A binder to this site on a bacterial replication protein has to accommodate acidic side chains, polar amides and exposed hydrophobic groups, spread over loops and the adjoining helix and strands. Covering such a surface means displacing water from polar groups, a cost that new contacts must repay.

Target sequence: MSSYEYQSVMNNTKWQEIRNAMNDCSINTIWRIQNFKTKYISNWDGDWFYHFKGNYKSIEWLEIKIENLEEKDQLINILRTINVPGEAKGDVIKVYGYVQNSNSVNYL

Starting antibody Fv: VH: QVQLVQSGAEVKKPGASVKVSCKAFGYTLTKYWIHWVRQAPGQGLEWVGWIYPTFDVTNYAQKFQGRVTMTRDTSISTAYMELSRLRSDDTAVYYCARSKNKLSPLDIWGQGTMVTVSS VL: DIQMTQSPSSVSASVGDRVTIACRASESVGKHVNWYQQRPGKAPQLLIYAATKLSSGVPSRFSGSGSGTDFTLTINSLQPEDFATYYCQQAYYSLWTFGGGTKLEIK

Co-folded model of the target and the binder:
């Protein structure tokens, strides 16, 4: 039986940089998070400034959904400037708050 | 030919609900955010909230939280605002207006819908 | 919530006058301030966006300036059609707010 141990791979500064960057850009996005302890997944939300703040240590992952796939590379470039662990699939970019200790950490 | 056309005037009693429609012509409804802004007689503009029709995601001014619901039907290019538990101070012209993104201005406005709440 | 404070609340002026309307945000909004014109009985219309940029079809006698917290709308050489109410609005914070309006009246 394998034991699942997790490491935090983000800090409050990087989460705040995501918040500011998404609030400041013109790309239309929505987001949701999974809580690390409860595993609850939030509803999709379009408000970065007032709703994506605080409680960052509780974020297992953040998903960012884009409307226009033509803007995906531009969004990834913004996130690369912040240097965040994550992956992109289709119209969703996932940013990890925690990963399993045994896993290598992939960056965007 | 880009325009937003709203439903007609409504007269309601206190405690009732009203649902105002906003139909988009000449553009794709899901490419723009739809905002609702109201104006009481002789007063200024007050932002009520927005809906992002592509993802059916909403955000409301705190004053209206719990009383307002914004929806859309993309098959008929129409956004809606429903306001419940009406009070006399909800008497206003309700406008819909669009923006390209969360930083963009309200470039096209509907003609307004007068909602009168009286006993 | 971000307060947008307009001054004056009203102004009387004559055709040909220069009018300046001020708008102050309670916190920095960068350049994300829009100005709307509302003629009596009509819906508002976009006049200025991003603090300084004229909307399509807006005459060059209108200009906007400012950034951060202090913003100005200027109308050079007033015309009869300019007698209306003007609203500033911040679009930086997701809970959008309008200024209280400035009514421009014929003297």
């Amino acid at each position: 039986m394998s034991s699942y141990e997790y490491q935090s791979v983000m800090n409050n500064t990087k989460w705040q940089e995501i918040r500011n960057a998404m609030n400041d850009c013109s790309i239309n996005t929505i987001w949701r998070i999974q809580n690390f302890k409860t595993k609850y997944i939030s509803n999709w939300d379009g408000d970065w400034f007032y709703h994506f703040k605080g409680n960052y240590k509780s974020i297992e992952w953040l998903e960012i959904k884009i409307e226009n796939l033509e803007e995906k590379d531009q969004l990834i470039n913004i996130l690369r400037t912040i240097n965040v662990p994550g992956e992109a699939k289709g119209d969703v970019i996932k940013v990890y708050g925690y990963v399993q200790n045994s896993n290598s950490v992939n960056y965007l | 030919q880009v325009q937003l056309v709203q439903s007609g005037a409504e007269v309601k009693k206190p405690g009732a609900s009203v649902k105002v429609s906003c139909k988009a012509f000449g553009y794709t409804l899901t490419k723009y955010w739809i905002h609702w802004v109201r104006q009481a007689p002789g007063q200024g503009l007050e932002w009520v909230g927005w809906i992002y029709p592509t993802f059916d995601v909403t955000n409301y001014a705190q004053k209206f939280q719990g009383r307002v619901t914004m929806t859309r039907d993309t098959s008929i290019s129409t956004a809606y605002m429903e306001l419940s538990r009406l009070r006399s101070d909800d008497t206003a012209v309700y406008y819909c207006a669009r923006s390209k993104n969360k930083l963009s201005p309200l470039d096209i406005w509907g003609q307004g819908t007068m909602v009168t709440v009286s006993s | 919530d971000i307060q947008m404070t307009q001054s004056p609340s009203s102004v009387s002026a004559s055709v040909g006058d220069r009018v300046t309307i001020a708008c102050r945000a309670s916190e920095s909004v960068g350049k994300h301030v829009n100005w709307y014109q509302q003629r009596p009985g009509k819906a508002p219309q976009l006049l200025i966006y991003a603090a300084t940029k004229l909307s399509s079809g807006v005459p060059s006698r209108f200009s906007g300036s400012g950034s951060g917290t202090d913003f100005t709308l200027t109308i050079n050489s007033l015309q009869p059609e300019d007698f209306a109410t003007y609203y500033c609005q911040q679009a930086y914070y997701s809970l959008w707010t309008f200024g209280g309006g400035t009514k421009l009246e014929i003297k």

All structures and binding effects described here were inferred by computation, not observed. The prefixes H: and L: mark the binder's heavy and light chains, target residues have no prefix, and numbering is sequential along each chain. Each variant was built on and compared with the baseline, the best design up to that point.

Mutation L:Y92R replaced a CDR-L3 tyrosine that lay against D24 and hydrogen-bonded to it. The variant's predicted grip on the target was tighter than before, and it became the baseline. The arginine formed a salt bridge with D24 and a backbone hydrogen bond with N23, while H:K102 gained a bond to the I27 backbone. Pairing the acid with a positive charge probably drove the gain.

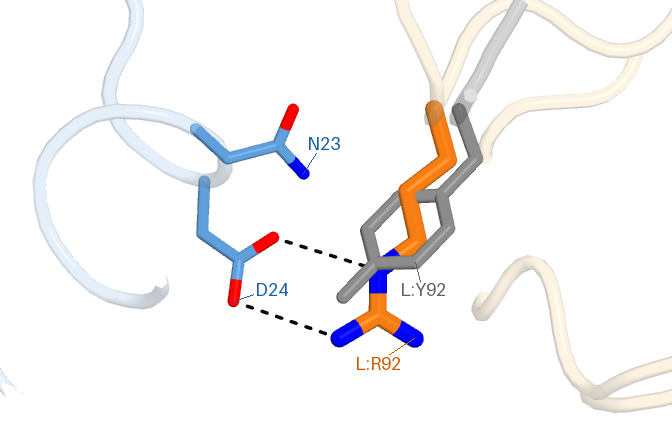
L:Y92R is shown with N23 and D24, with the old side chain in gray, the new one in orange and target residues in blue. Throughout, dashed lines are the polar contacts of just the one model drawn; the text goes by what most predictions agree on, which may be fewer bonds.

In CDR-H2, H:V57H changed a valine resting against I30, W44 and D45. Interaction with the target was predicted to be strongly disfavoured. No reliable bound structure emerged, so a poor fit of the larger, polar ring remained only a conjecture.

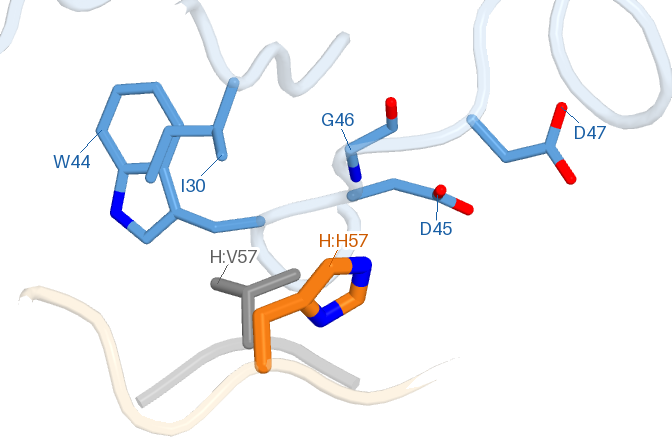
H:V57H is shown with I30, W44, D45, G46 and D47.

H:F55H altered a phenylalanine that spanned I30, K65, I66 and E67. With it, the binder likely ranked below the baseline. Histidine kept I30 and K65 and hydrogen-bonded to E67, but no longer reached I66, and H:Y52 lost its own bond to E67. The polar contact apparently did not repay the reduced nonpolar packing.

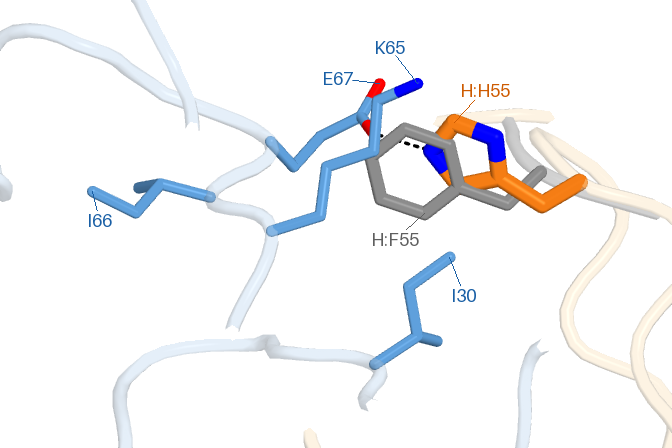
H:F55H is shown with I30, K65, I66 and E67.

H:Y52A/H:V57Q removed a tyrosine that touched I30 and hydrogen-bonded to N28 and E67, along with the valine beside I30, W44 and D45. The computed effect on affinity was detrimental. Alanine only grazed N28, and glutamine retained just I30. The H:W33 bond to N28, the H:N59 bond to D47 and the H:W50 contact with G46 also disappeared, suggesting a wider loosening that could not be assigned to either mutation.

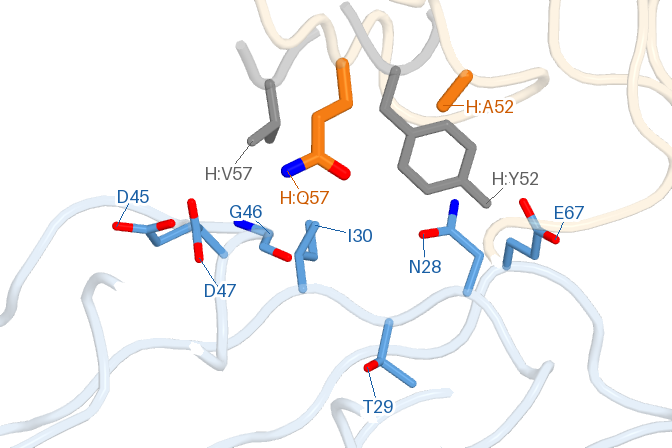
H:Y52A/H:V57Q is shown with N28, T29, I30, D45, G46, D47 and E67.

H:Y52L/L:Y93S replaced the same heavy-chain tyrosine and a CDR-L3 tyrosine lying on F49 and Y50. The modelled interaction lost strength against the baseline. Leucine made only marginal contact with I30, whereas serine still met both aromatics; L:R92 reached F49, and H:V57 left W44. Either the missing H:Y52 hydrogen bonds or serine's smaller surface could have been responsible.

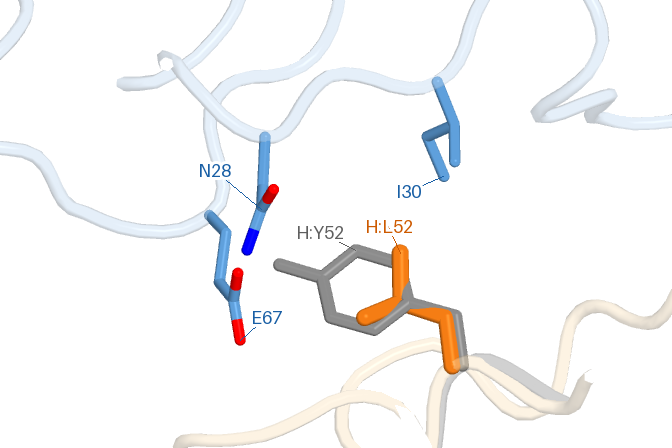
H:Y52L is shown with N28, I30 and E67.

H:W50Q exchanged a tryptophan that covered G46. It was predicted to be an affinity-reducing change. Glutamine found no lasting partner, and packing by other residues on N28, I30 and Y50 receded, despite new polar contacts to E67 and S26. A broad ring probably suited the backbone that glycine leaves exposed, and may have braced neighbouring binder residues.

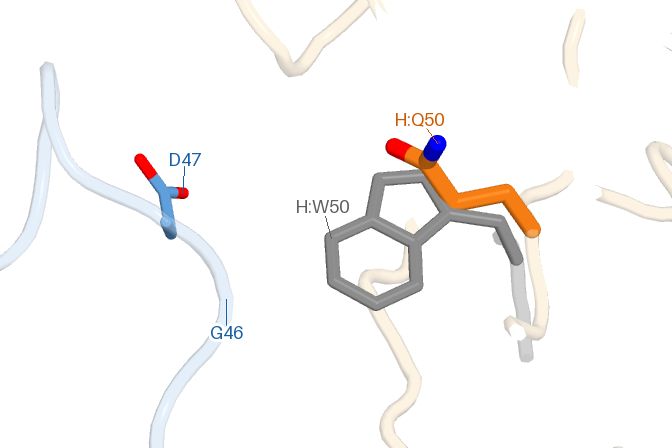
H:W50Q is shown with G46 and D47.

L:R92Y/L:L95Q reverted the arginine paired with D24 and replaced a leucine touching Y50. The predicted grip was looser than before. Tyrosine hydrogen-bonded to D24, glutamine stayed against Y50, and H:K102 lost its bond to I27. Given the earlier result for L:Y92R alone, losing the salt bridge likely contributed; the glutamine's effect was unresolved.

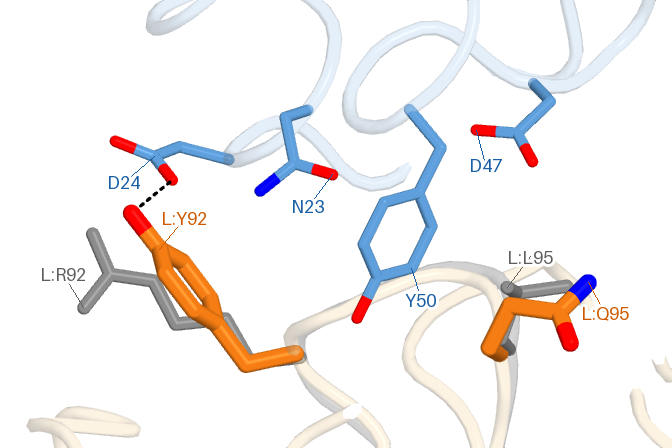
L:R92Y/L:L95Q is shown with N23, D24, D47 and Y50.

H:Y52R/L:L95V changed the tyrosine bridging N28 and E67 together with the leucine on Y50. Binding was computed to be strongly disfavoured. The complex could not be modelled with confidence, leaving no contacts to explain the loss or separate the mutations.

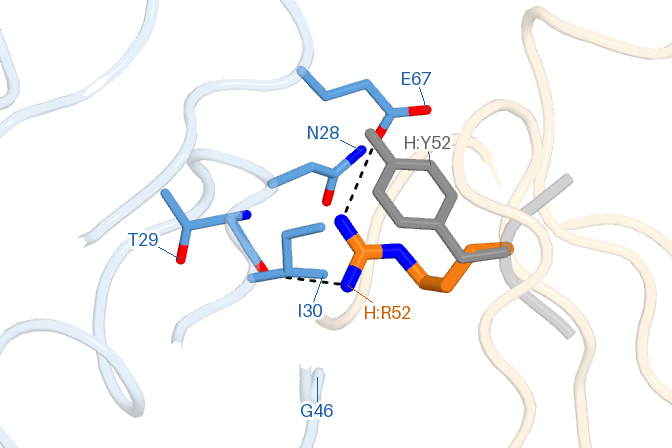
H:Y52R is shown with N28, T29, I30, G46 and E67.

H:T54Y enlarged a CDR-H2 threonine that scarcely reached E67. The variant likely ranked above the baseline as a binder, and was carried forward. The ring settled against E67, and H:N101 gained a hydrogen bond to the S26 backbone. Fuller coverage of the glutamate plausibly outweighed contacts lost elsewhere with I27, I30 and D45.

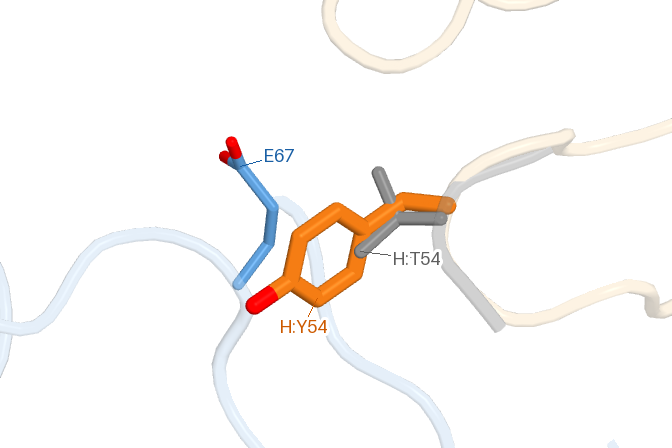
H:T54Y is shown with E67.

H:W33L/H:F55R replaced a CDR-H1 tryptophan that lay on and hydrogen-bonded to N28, and the phenylalanine across I30, K65, I66 and E67. The expected effect on affinity was detrimental. Leucine hardly touched N28, and arginine kept only I30 and K65. Although H:Y54 gained I66, H:Y52 lost its bond to N28. Repulsion between the arginine and nearby K65, or weaker engagement of N28, may have accounted for the decline.

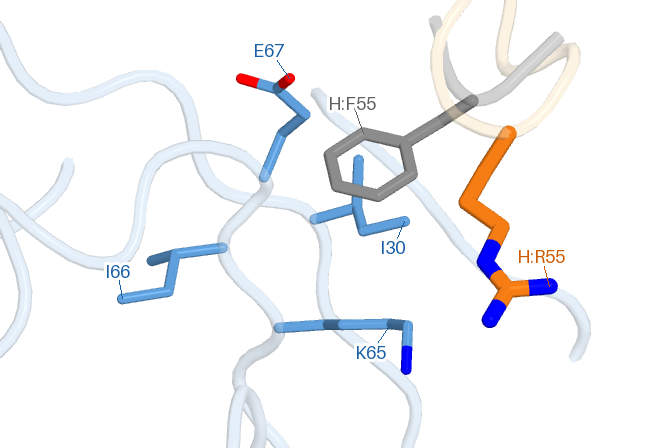
H:F55R is shown with I30, K65, I66 and E67.

H:Y54H substituted the recently introduced tyrosine on E67. The modelled interaction roughly kept the strength of the baseline, which retained tyrosine. Histidine also lay against E67, though H:N59 lost packing on D47. Either flat ring therefore seemed adequate here.

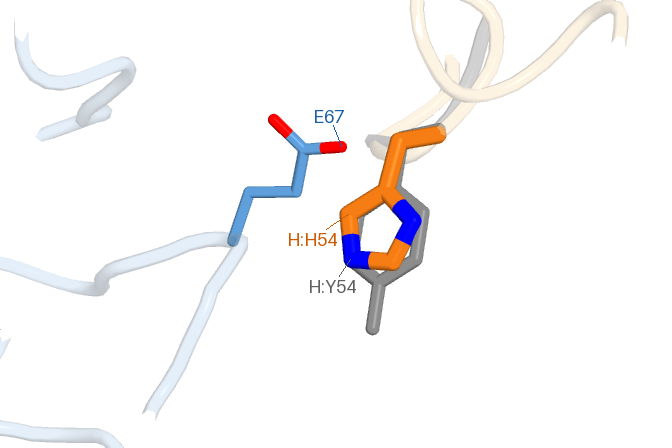
H:Y54H is shown with E67.

H:W33R changed only the tryptophan that covered and bonded to N28. It was predicted to be about affinity-neutral, and was not adopted. Arginine preserved the hydrogen bond without the packing, while H:L103 shifted from D24 to S26 and contacts with W44 and Y50 thinned. The indole itself thus appeared replaceable.

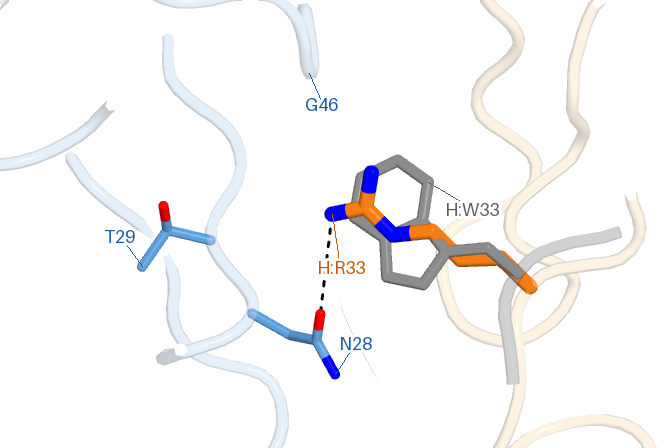
H:W33R is shown with N28, T29 and G46.

In CDR-H3, H:K100D reversed the charge of a lysine that made a backbone hydrogen bond with N28. The computed grip was looser than the baseline's. That bond survived, but H:N101 lost its bond to the S26 backbone. The residue's own contacts did not explain the result; a shifted loop or added negative charge near an acidic site might have.

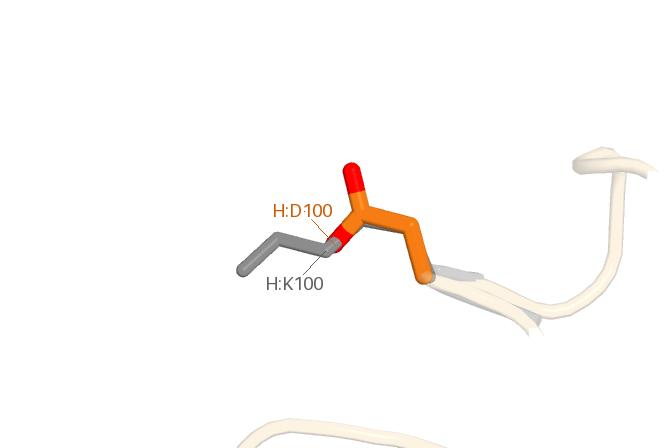
H:K100D is shown, with no target residue near enough to be drawn.

H:F55I put a branched aliphatic side chain in place of the ring on I30, K65, I66 and E67. Interaction was predicted to be strongly disfavoured. No dependable binding geometry was obtained, but alongside the histidine result, this suggested that the position needed a flat shape as well as hydrophobicity.

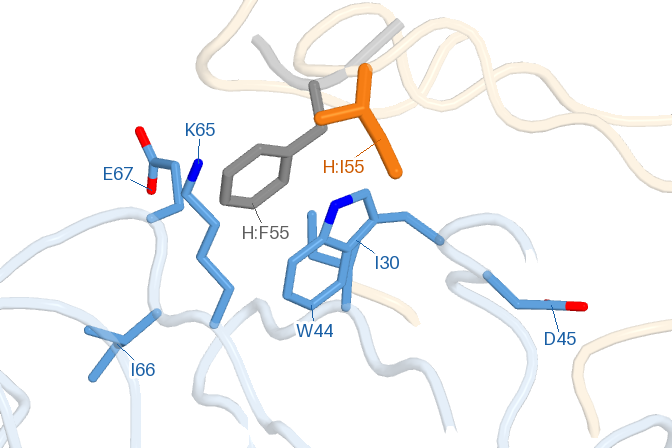
H:F55I is shown with I30, W44, D45, K65, I66 and E67.

L:Y93F removed the hydroxyl from the tyrosine against F49 and Y50. The binder likely ranked above the baseline, and the mutation was kept. Phenylalanine touched the same residues, so the contacts offered no explanation. Possibly it avoided the cost of desolvating a hydroxyl that had no hydrogen-bond partner on the target.

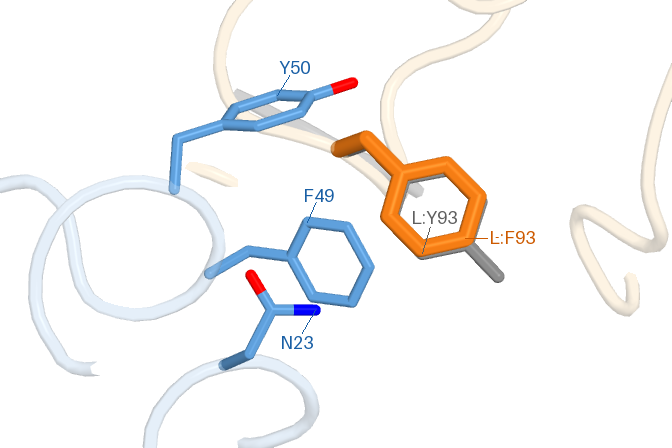
L:Y93F is shown with N23, F49 and Y50.

H:W33Y/L:G30K changed the tryptophan on N28 and a CDR-L1 glycine that had no persistent target contact. The modelled interaction gained strength over the baseline, and both mutations were retained. Tyrosine rested on N28 without the hydrogen bond, and lysine formed a salt bridge with D24. H:K102 regained the I27 backbone, and H:V57 traded W44 for D45. The added charge pair was a plausible cause, but neither mutation was tested alone.

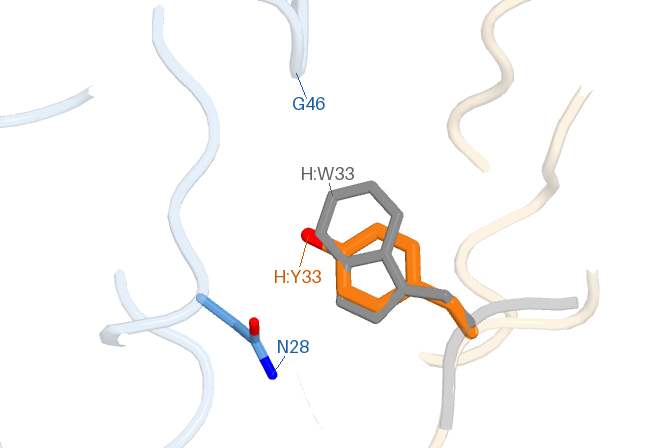
H:W33Y is shown with N28 and G46.

The best design overall carried H:W33Y/H:T54Y/L:G30K/L:Y92R/L:Y93F. It was predicted to bind far better than the starting Fv, with a confidently modelled interface.

Final sequence: VH: QVQLVQSGAEVKKPGASVKVSCKAFGYTLTKYYIHWVRQAPGQGLEWVGWIYPYFDVTNYAQKFQGRVTMTRDTSISTAYMELSRLRSDDTAVYYCARSKNKLSPLDIWGQGTMVTVSS VL: DIQMTQSPSSVSASVGDRVTIACRASESVKKHVNWYQQRPGKAPQLLIYAATKLSSGVPSRFSGSGSGTDFTLTINSLQPEDFATYYCQQARFSLWTFGGGTKLEIK

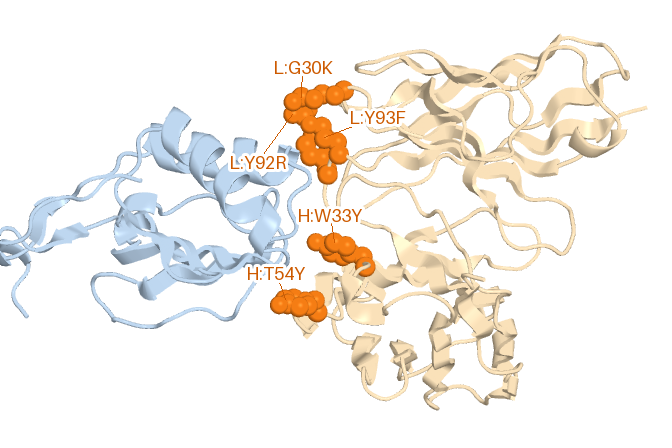
The whole final complex is shown with the target in pale blue, the binder in pale orange and side chains that differ from the start as orange spheres.

Overall, the predictions favoured an aromatic CDR-H2 surface: phenylalanine at H:55 across I30 and K65 to E67, tryptophan at H:50 over G46, tyrosine or histidine at H:54 against E67, and a compact valine at H:57. Tyrosine at H:52 also appeared preferred, although it was never changed alone, while H:33 tolerated different ways of engaging N28. On the light chain, they favoured phenylalanine at L:93 against F49 and Y50, and positive charge facing D24, from arginine at L:92 and perhaps lysine at L:30. Hydrogen bonds from H:K102 to the target backbone, and from H:N59 and L:S94 to D47, were present but untested. Predicted affinity argued against polar or branched replacements at H:55, bulky polar groups at H:57, glutamine at H:50, an acid at H:100 and possibly positive charge beside K65.